Designing an antibody against a HicB family antitoxin

The site on this type II toxin-antitoxin system HicB family antitoxin, from Lactobacillaceae, poses a problem of mixed chemistry. Acidic and hydroxyl side chains sit among methionine, tyrosine and valine, so a binder must cover greasy patches while giving the polar groups partners to replace their water. The effects on binding described here are estimated from modeled structures, and none has been tested in an experiment.

Target sequence: MKTVDHIVAYPIIIKYVADNSGYPYLVTIPDLNNSMTEGKSVENAIAMAKDYIGTTSLVEELPKSNYTLPKANKGETVTLIRVNVSEYKRKNDIIS

Starting antibody Fv: VH: QVQLQQSGPELVRPGASVKMSCKASGYTFTDNYMHWVKQRPGQALEWIGMIDPENGARTLNQKFRGKATLNVDKSSNTAYMQLSSLTSEDSAVYYCARLNPDSAYWGQGTTLTVSS VL: DIQMTQSPASLSASVGETVTITCRASENIGNDLTWYQQKQGKSPQLLVYNANNLAEGVPSRFSGSGSGTQFSLKINSLQPEDFGGYFCQHKRIASSTFGGGTKLEVK

Predicted starting complex, target first:
Amino acid sequence: MKTVDHIVAYPIIIKYVADNSGYPYLVTIPDLNNSMTEGKSVENAIAMAKDYIGTTSLVEELPKSNYTLPKANKGETVTLIRVNVSEYKRKNDIIS
Amino acid sequence: QVQLQQSGPELVRPGASVKMSCKASGYTFTDNYMHWVKQRPGQALEWIGMIDPENGARTLNQKFRGKATLNVDKSSNTAYMQLSSLTSEDSAVYYCARLNPDSAYWGQGTTLTVSS
Amino acid sequence: DIQMTQSPASLSASVGETVTITCRASENIGNDLTWYQQKQGKSPQLLVYNANNLAEGVPSRFSGSGSGTQFSLKINSLQPEDFGGYFCQHKRIASSTFGGGTKLEVK
């Protein structure tokens, strides 16, 4: 019998906000009630968003996946990210 | 009456992330900043930052940039804090608090233990 | 960044004694100083706000004083329930800083 991992997908919006923080890449996740995180680079911002979604799955029911990218405003990068929820549960010993 | 109810204790491995919650009742959630504070055993209170629930505007202590992520859900009157890349230095009790010039309301605290 | 220096770090006293705890700010903060009491294993409780105003329900044996950079919390005639932790705090629109704390122990 095969077990299939649960993978979710959501768009994220990445915006560069010049400040002196060292974390100028602001990420918004619209499907998670416009939750926000931040990153040191575009790559770090994507990693932080994936970690936020995965960690959220440990304490909340995630909404249905959304493959529809919102319209990007000027200065925004919009991309789709995928997160393996089952992997996050294993990583945090929830299944044990 | 004003009440801040925090999520239960957490035991996690180094390198993982944890998300804790603070549910507010007894006042208009969007009218007041929500503060987060760290306290390691036997040590001083350390301000992490605050969030305006009305618009999500955040102010973080620079020490916690990249470590703490603050969010709110207005529909459930709940504030959230995620801590990432956990180390033993992150083991502490974490409080949410509503802090006004003439009043203060604190949650009961969430104990985080980061164990290798 | 404003530094808050609280002293002493620990203090031993007997019931009935009067004690004073100080908090020093690295720059002028006017009267924007808050005092908390914290019993072991409990969340902080507000004692004094704006340097010298007692919070609701706080006994009159507590008093706060000071302005600018130097602040004091005085406890007259200590009671058994007064032993525990004490912290000062400065708040600004864009930041907040706590003092290092004072542990008040029974002698």

H: and L: mark the antibody's heavy and light chains, each numbered sequentially, and residues without a prefix are the target's. Each step is compared with the baseline, the best design so far.

The starting model binds mostly through heavy-chain framework. H:Lys19 and H:Arg65 form salt bridges with Glu60 and Glu38, while H:Ser17 and H:Gln82 hydrogen-bond to Asp51. H:Thr69 and H:Asn71 engage the strand from Ser35 to Thr37, along with Tyr52. In CDR-H2, H:Arg58 rests against Met36.

The first step, H:R58I, gives a far poorer predicted binder. Arginine has a long hydrocarbon stem that can lie along Met36 while its charged tip stays hydrated. Isoleucine is a reasonable partner for methionine in principle, but the variant cannot be placed reliably on the target, suggesting that hydrophobicity is not enough.

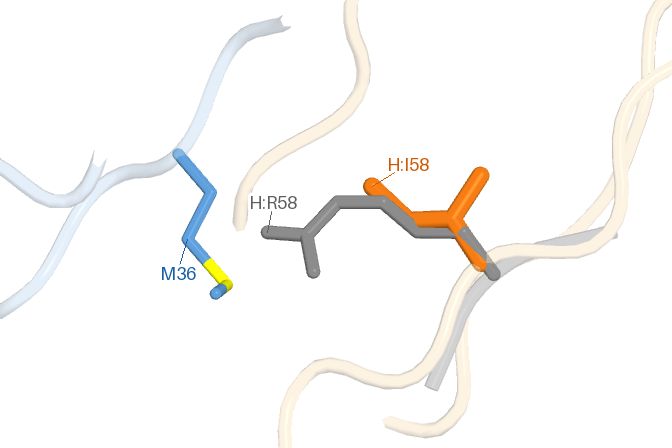
H:R58I is overlaid on the baseline pose beside Met36, with the old side chain gray, the new one orange and the target blue. These views use one predicted model apiece and draw its polar contacts as dashes; only those that persist from model to model count as bonds in the text.

H:R58P also ranks far worse. Proline folds back onto its own backbone, giving up arginine's reach toward Met36 and restricting the loop's shape. No dependable binding mode emerges.

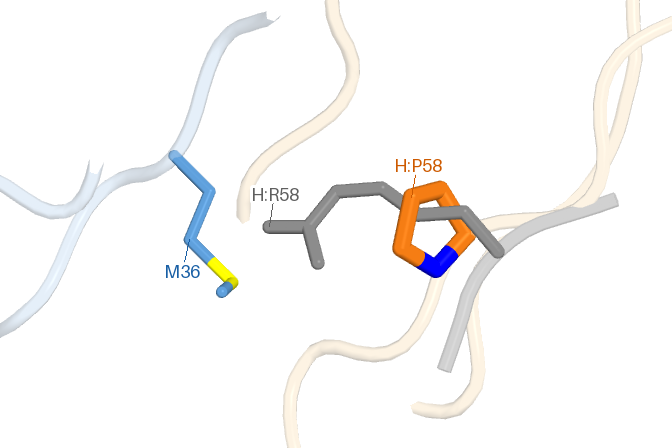
H:R58P is overlaid on the baseline pose near Met36.

H:R58T is predicted to impair binding severely. Threonine offers a methyl and a hydroxyl close to the backbone, plausibly too little to replace the arginine against Met36, and the arrangement of the complex becomes uncertain.

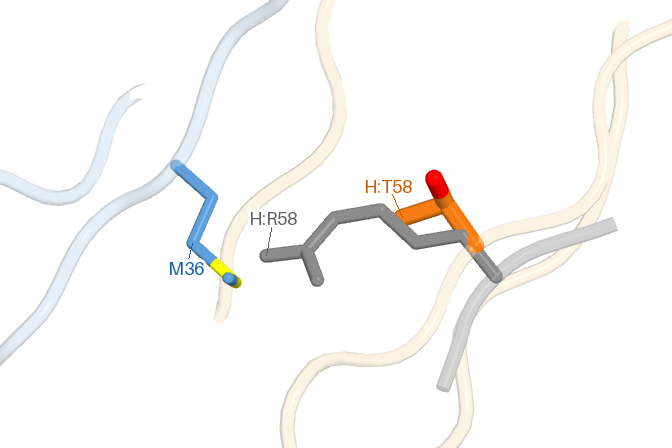
H:R58T is superposed on the baseline pose, with Met36 shown.

The combination H:A57F + H:L99Q + L:A94S ranks worse. These positions lie in CDR-H2, CDR-H3 and CDR-L3, and none has a steady target contact in the baseline. Adding an aromatic ring and making two nonpolar positions polar might disturb the loops, but the variant docks too uncertainly to tell, and no single mutation can be blamed.

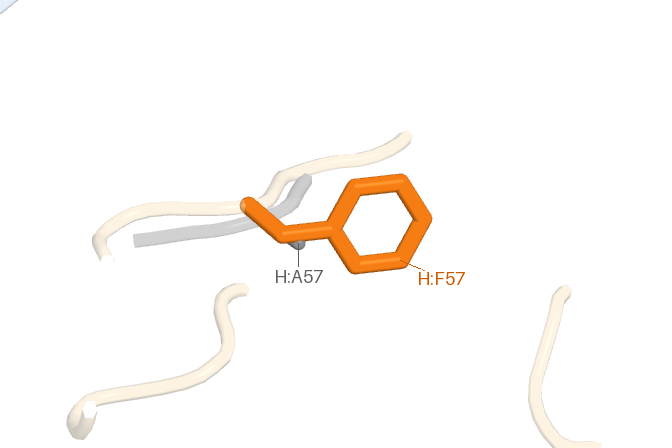
H:A57F is overlaid on the baseline pose, with no target residue close enough to draw.

H:R58W is predicted to be very harmful. Aromatic rings often pair well with methionine, yet tryptophan yields no trustworthy complex in place of the arginine at Met36. Bulk alone does not seem to substitute for a flexible, charged chain.

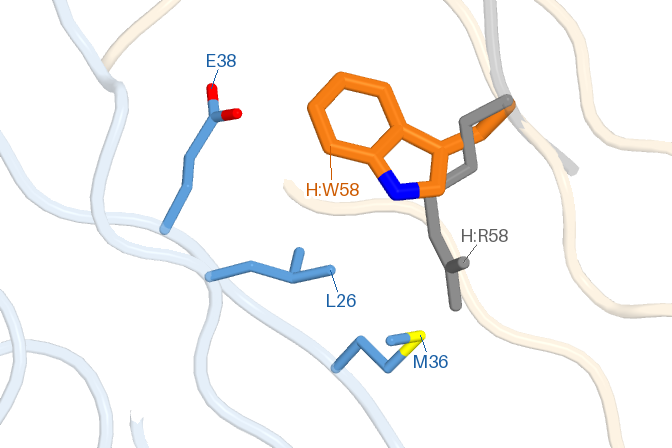
H:R58W is laid onto the baseline pose near Leu26, Met36 and Glu38.

L:A94S on its own is a better predicted binder and becomes the baseline. Neither alanine nor serine makes steady contact from this CDR-L3 position, and elsewhere H:Asn71 loses its nonpolar contact with Met36, so the contacts do not explain the gain. The result does suggest that the earlier triple suffered from its heavy-chain mutations or from the combination.

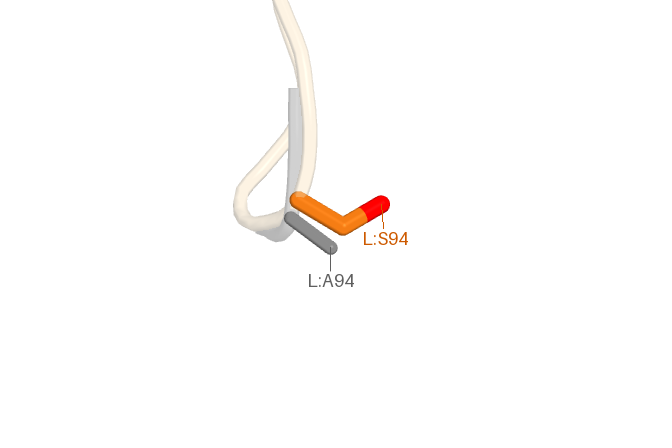
L:A94S is shown with no target residue close enough to draw.

On this new baseline, H:R58S ranks far worse. Serine keeps some polarity but has almost no hydrocarbon to offer Met36, and the model no longer settles on a placement.

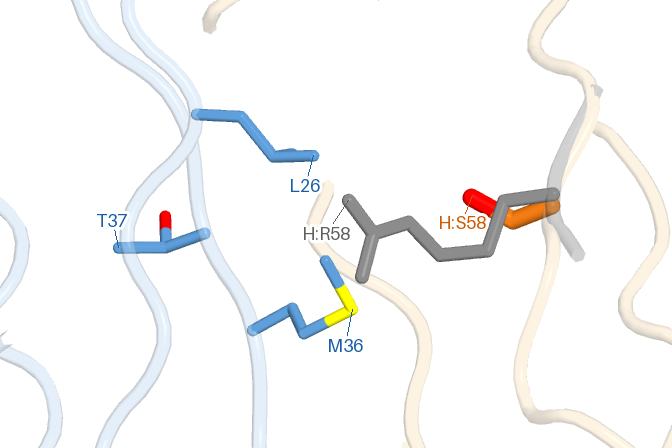
H:R58S is overlaid on the baseline pose beside Leu26, Met36 and Thr37.

H:R58V + L:N52D + L:I93L makes a much poorer predicted binder. The light-chain mutations add a negative charge in CDR-L2 and rearrange a hydrophobic side chain in CDR-L3, both at positions without steady contacts. The complex is poorly defined. Losing the arginine at Met36 is the likeliest cause, though this step cannot isolate it.

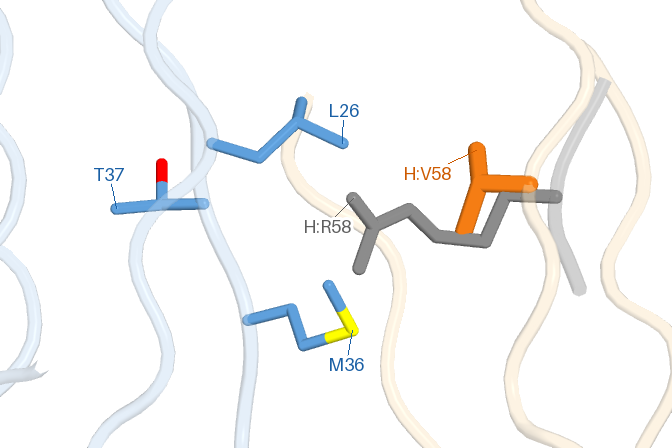
H:R58V is shown with Leu26, Met36 and Thr37.

H:R58T + H:P101D + L:S95L is predicted to impair binding greatly. H:Pro101 in CDR-H3 and L:Ser95 in CDR-L3 have no regular target partners to lose, whereas H:Arg58 has Met36. The docking is again unreliable, so whatever the new aspartate and leucine do, they do not make up for the threonine.

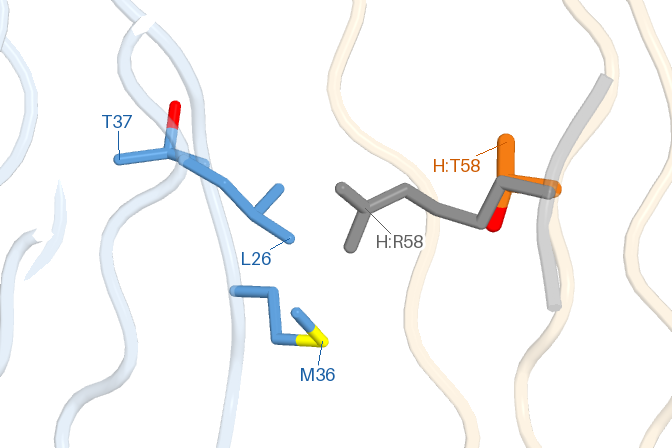
H:R58T is superposed on the baseline pose near Leu26, Met36 and Thr37.

H:R58T alone, now in the L:A94S background, ranks far worse as well. With the Met36 partner shortened there is still no convincing pose, so the light-chain gain has not made the arginine dispensable.

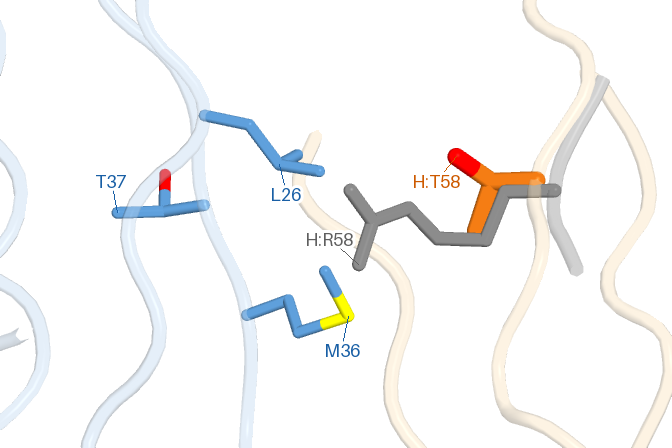
Leu26, Met36 and Thr37 accompany H:R58T, overlaid on the baseline pose.

H:R58E is predicted to be strongly harmful. Glutamate retains part of the stem that meets Met36 but reverses the charge, and the binding mode becomes unclear. Repulsion from nearby Glu38 could contribute, although neutral replacements also fare badly, which points to the loss of arginine itself.

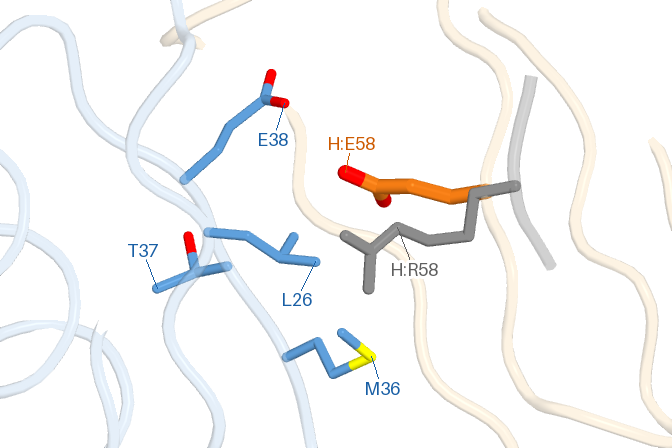
H:R58E is laid onto the baseline pose among Leu26, Met36, Thr37 and Glu38.

H:Y33Q is predicted to improve binding and joins L:A94S in the baseline. It trades an aromatic ring in CDR-H1 for a smaller, flexible amide. Neither residue touches the target consistently, so the benefit is presumably indirect.

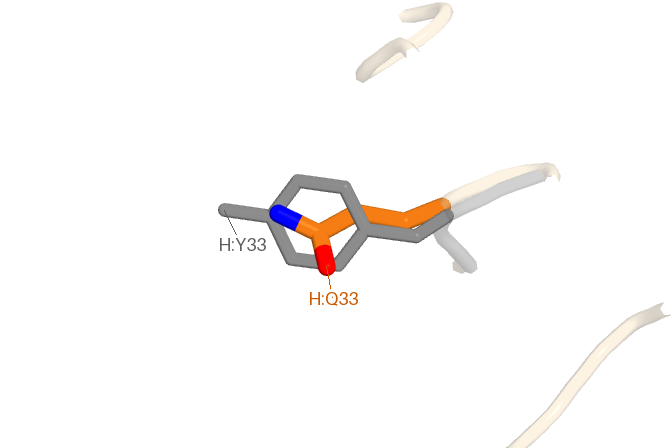
H:Y33Q appears with no target residue in drawing range.

L:A55E is predicted to be harmless, ranking about the same, and is not kept. This CDR-L2 position lacks a steady contact before and after, consistent with a new charge that has no target group to attract or repel.

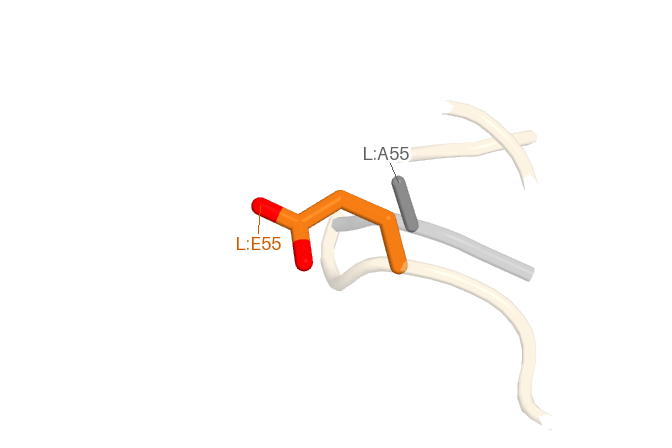
L:A55E is shown with no target residue near enough to include.

H:A57I + L:G30D + L:K91A ranks better, and all three mutations enter the baseline. Isoleucine adds branched bulk next to H:Arg58, while the CDR-L1 aspartate and the removal of a CDR-L3 lysine make the light chain more negative. None of these positions engages the target steadily in either form, so the contacts leave the gain unexplained and the credit belongs to the group.

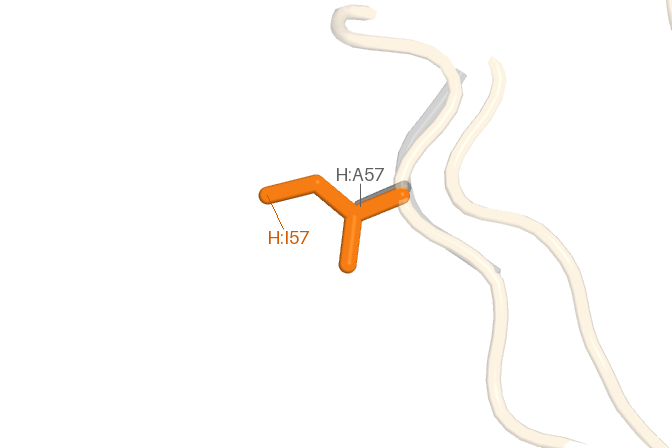
H:A57I is shown with no target residue close enough to draw.

H:R58N gives a far poorer predicted binder. Here the model shows what is lost: the short amide fails to keep the contact with Met36. H:Gln62 also loses its hydrogen bond to the Ser21 backbone, and H:Arg13 loses a contact that the baseline makes with Ile95. This suggests that the arginine helps seat the wider interface.

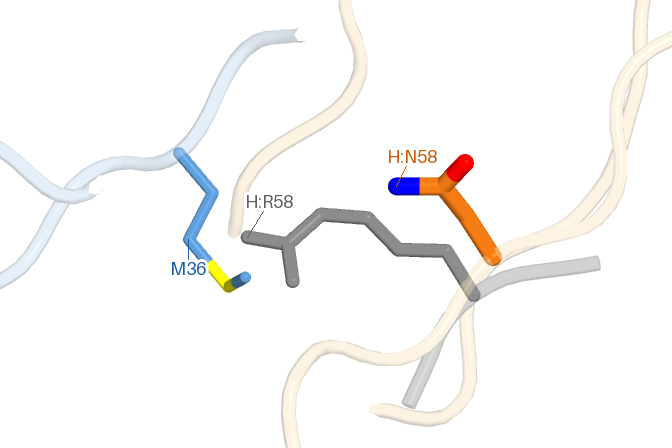
H:R58N is shown with Met36.

H:R58T + L:A91G + L:S95L ranks far worse. The two CDR-L3 mutations remove a methyl and add a leucine at positions with no steady contacts, while threonine again replaces the Met36 partner. No reliable complex results, matching the behavior of H:R58T alone.

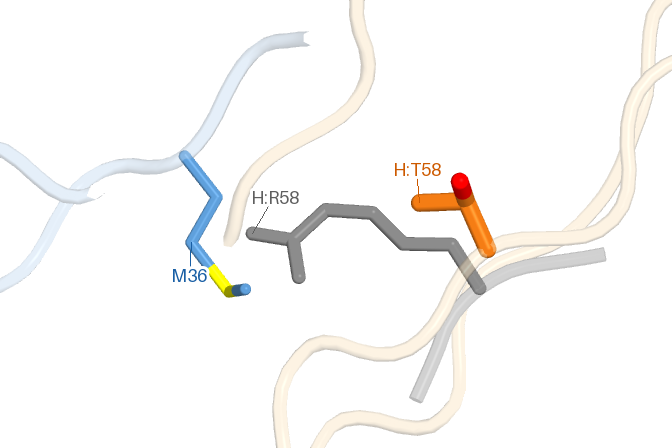
H:R58T from this combination is shown with Met36.

The best design overall carries H:Y33Q + H:A57I + L:G30D + L:K91A + L:A94S. It ranks far better than the start, with moderate confidence in its predicted interface.

Final antibody Fv: VH: QVQLQQSGPELVRPGASVKMSCKASGYTFTDNQMHWVKQRPGQALEWIGMIDPENGIRTLNQKFRGKATLNVDKSSNTAYMQLSSLTSEDSAVYYCARLNPDSAYWGQGTTLTVSS VL: DIQMTQSPASLSASVGETVTITCRASENIDNDLTWYQQKQGKSPQLLVYNANNLAEGVPSRFSGSGSGTQFSLKINSLQPEDFGGYFCQHARISSSTFGGGTKLEVK

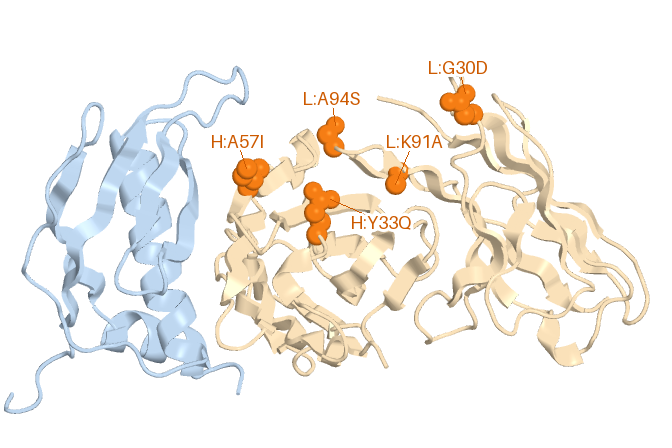
The final complex shows the target in pale blue, the binder in pale orange and the side chains changed from the start as orange spheres.

The predictions favor a binder that meets this target with the side of its heavy chain. The clearest requirement is H:Arg58 against Met36, apparently for its combination of length, flexibility and positive charge. Every replacement tried ranks far worse, so short, branched, cyclic, aromatic and acidic side chains are best avoided there.

The other interface positions were never mutated, so their preferences are read from the model alone. Long cations suit the glutamates: H:Arg65 pairs with Glu38 and lies against Tyr23, while H:Lys19 pairs with Glu60, hydrogen-bonds to Tyr52 and Thr56, and touches Val59. Hydroxyls and amides suit the middle, with H:Ser17 and H:Gln82 at Asp51 and Thr55, H:Thr69 at Thr37, and H:Asn71 at Tyr52 and the Met36 backbone. H:Asp73 and H:Gln62 add hydrogen bonds to Asn33 and the Ser21 backbone. At the target's C-terminal end, the final model has hydrocarbon from H:Leu11 and H:Arg13 covering Ile95, with H:Arg13 also bonding to the backbone of the target's Lys91.

All the predicted gains come from CDR positions without steady target contacts, though not every change there helps. The predictions therefore favor preserving the framework surface and H:Arg58 while tuning the loops around them.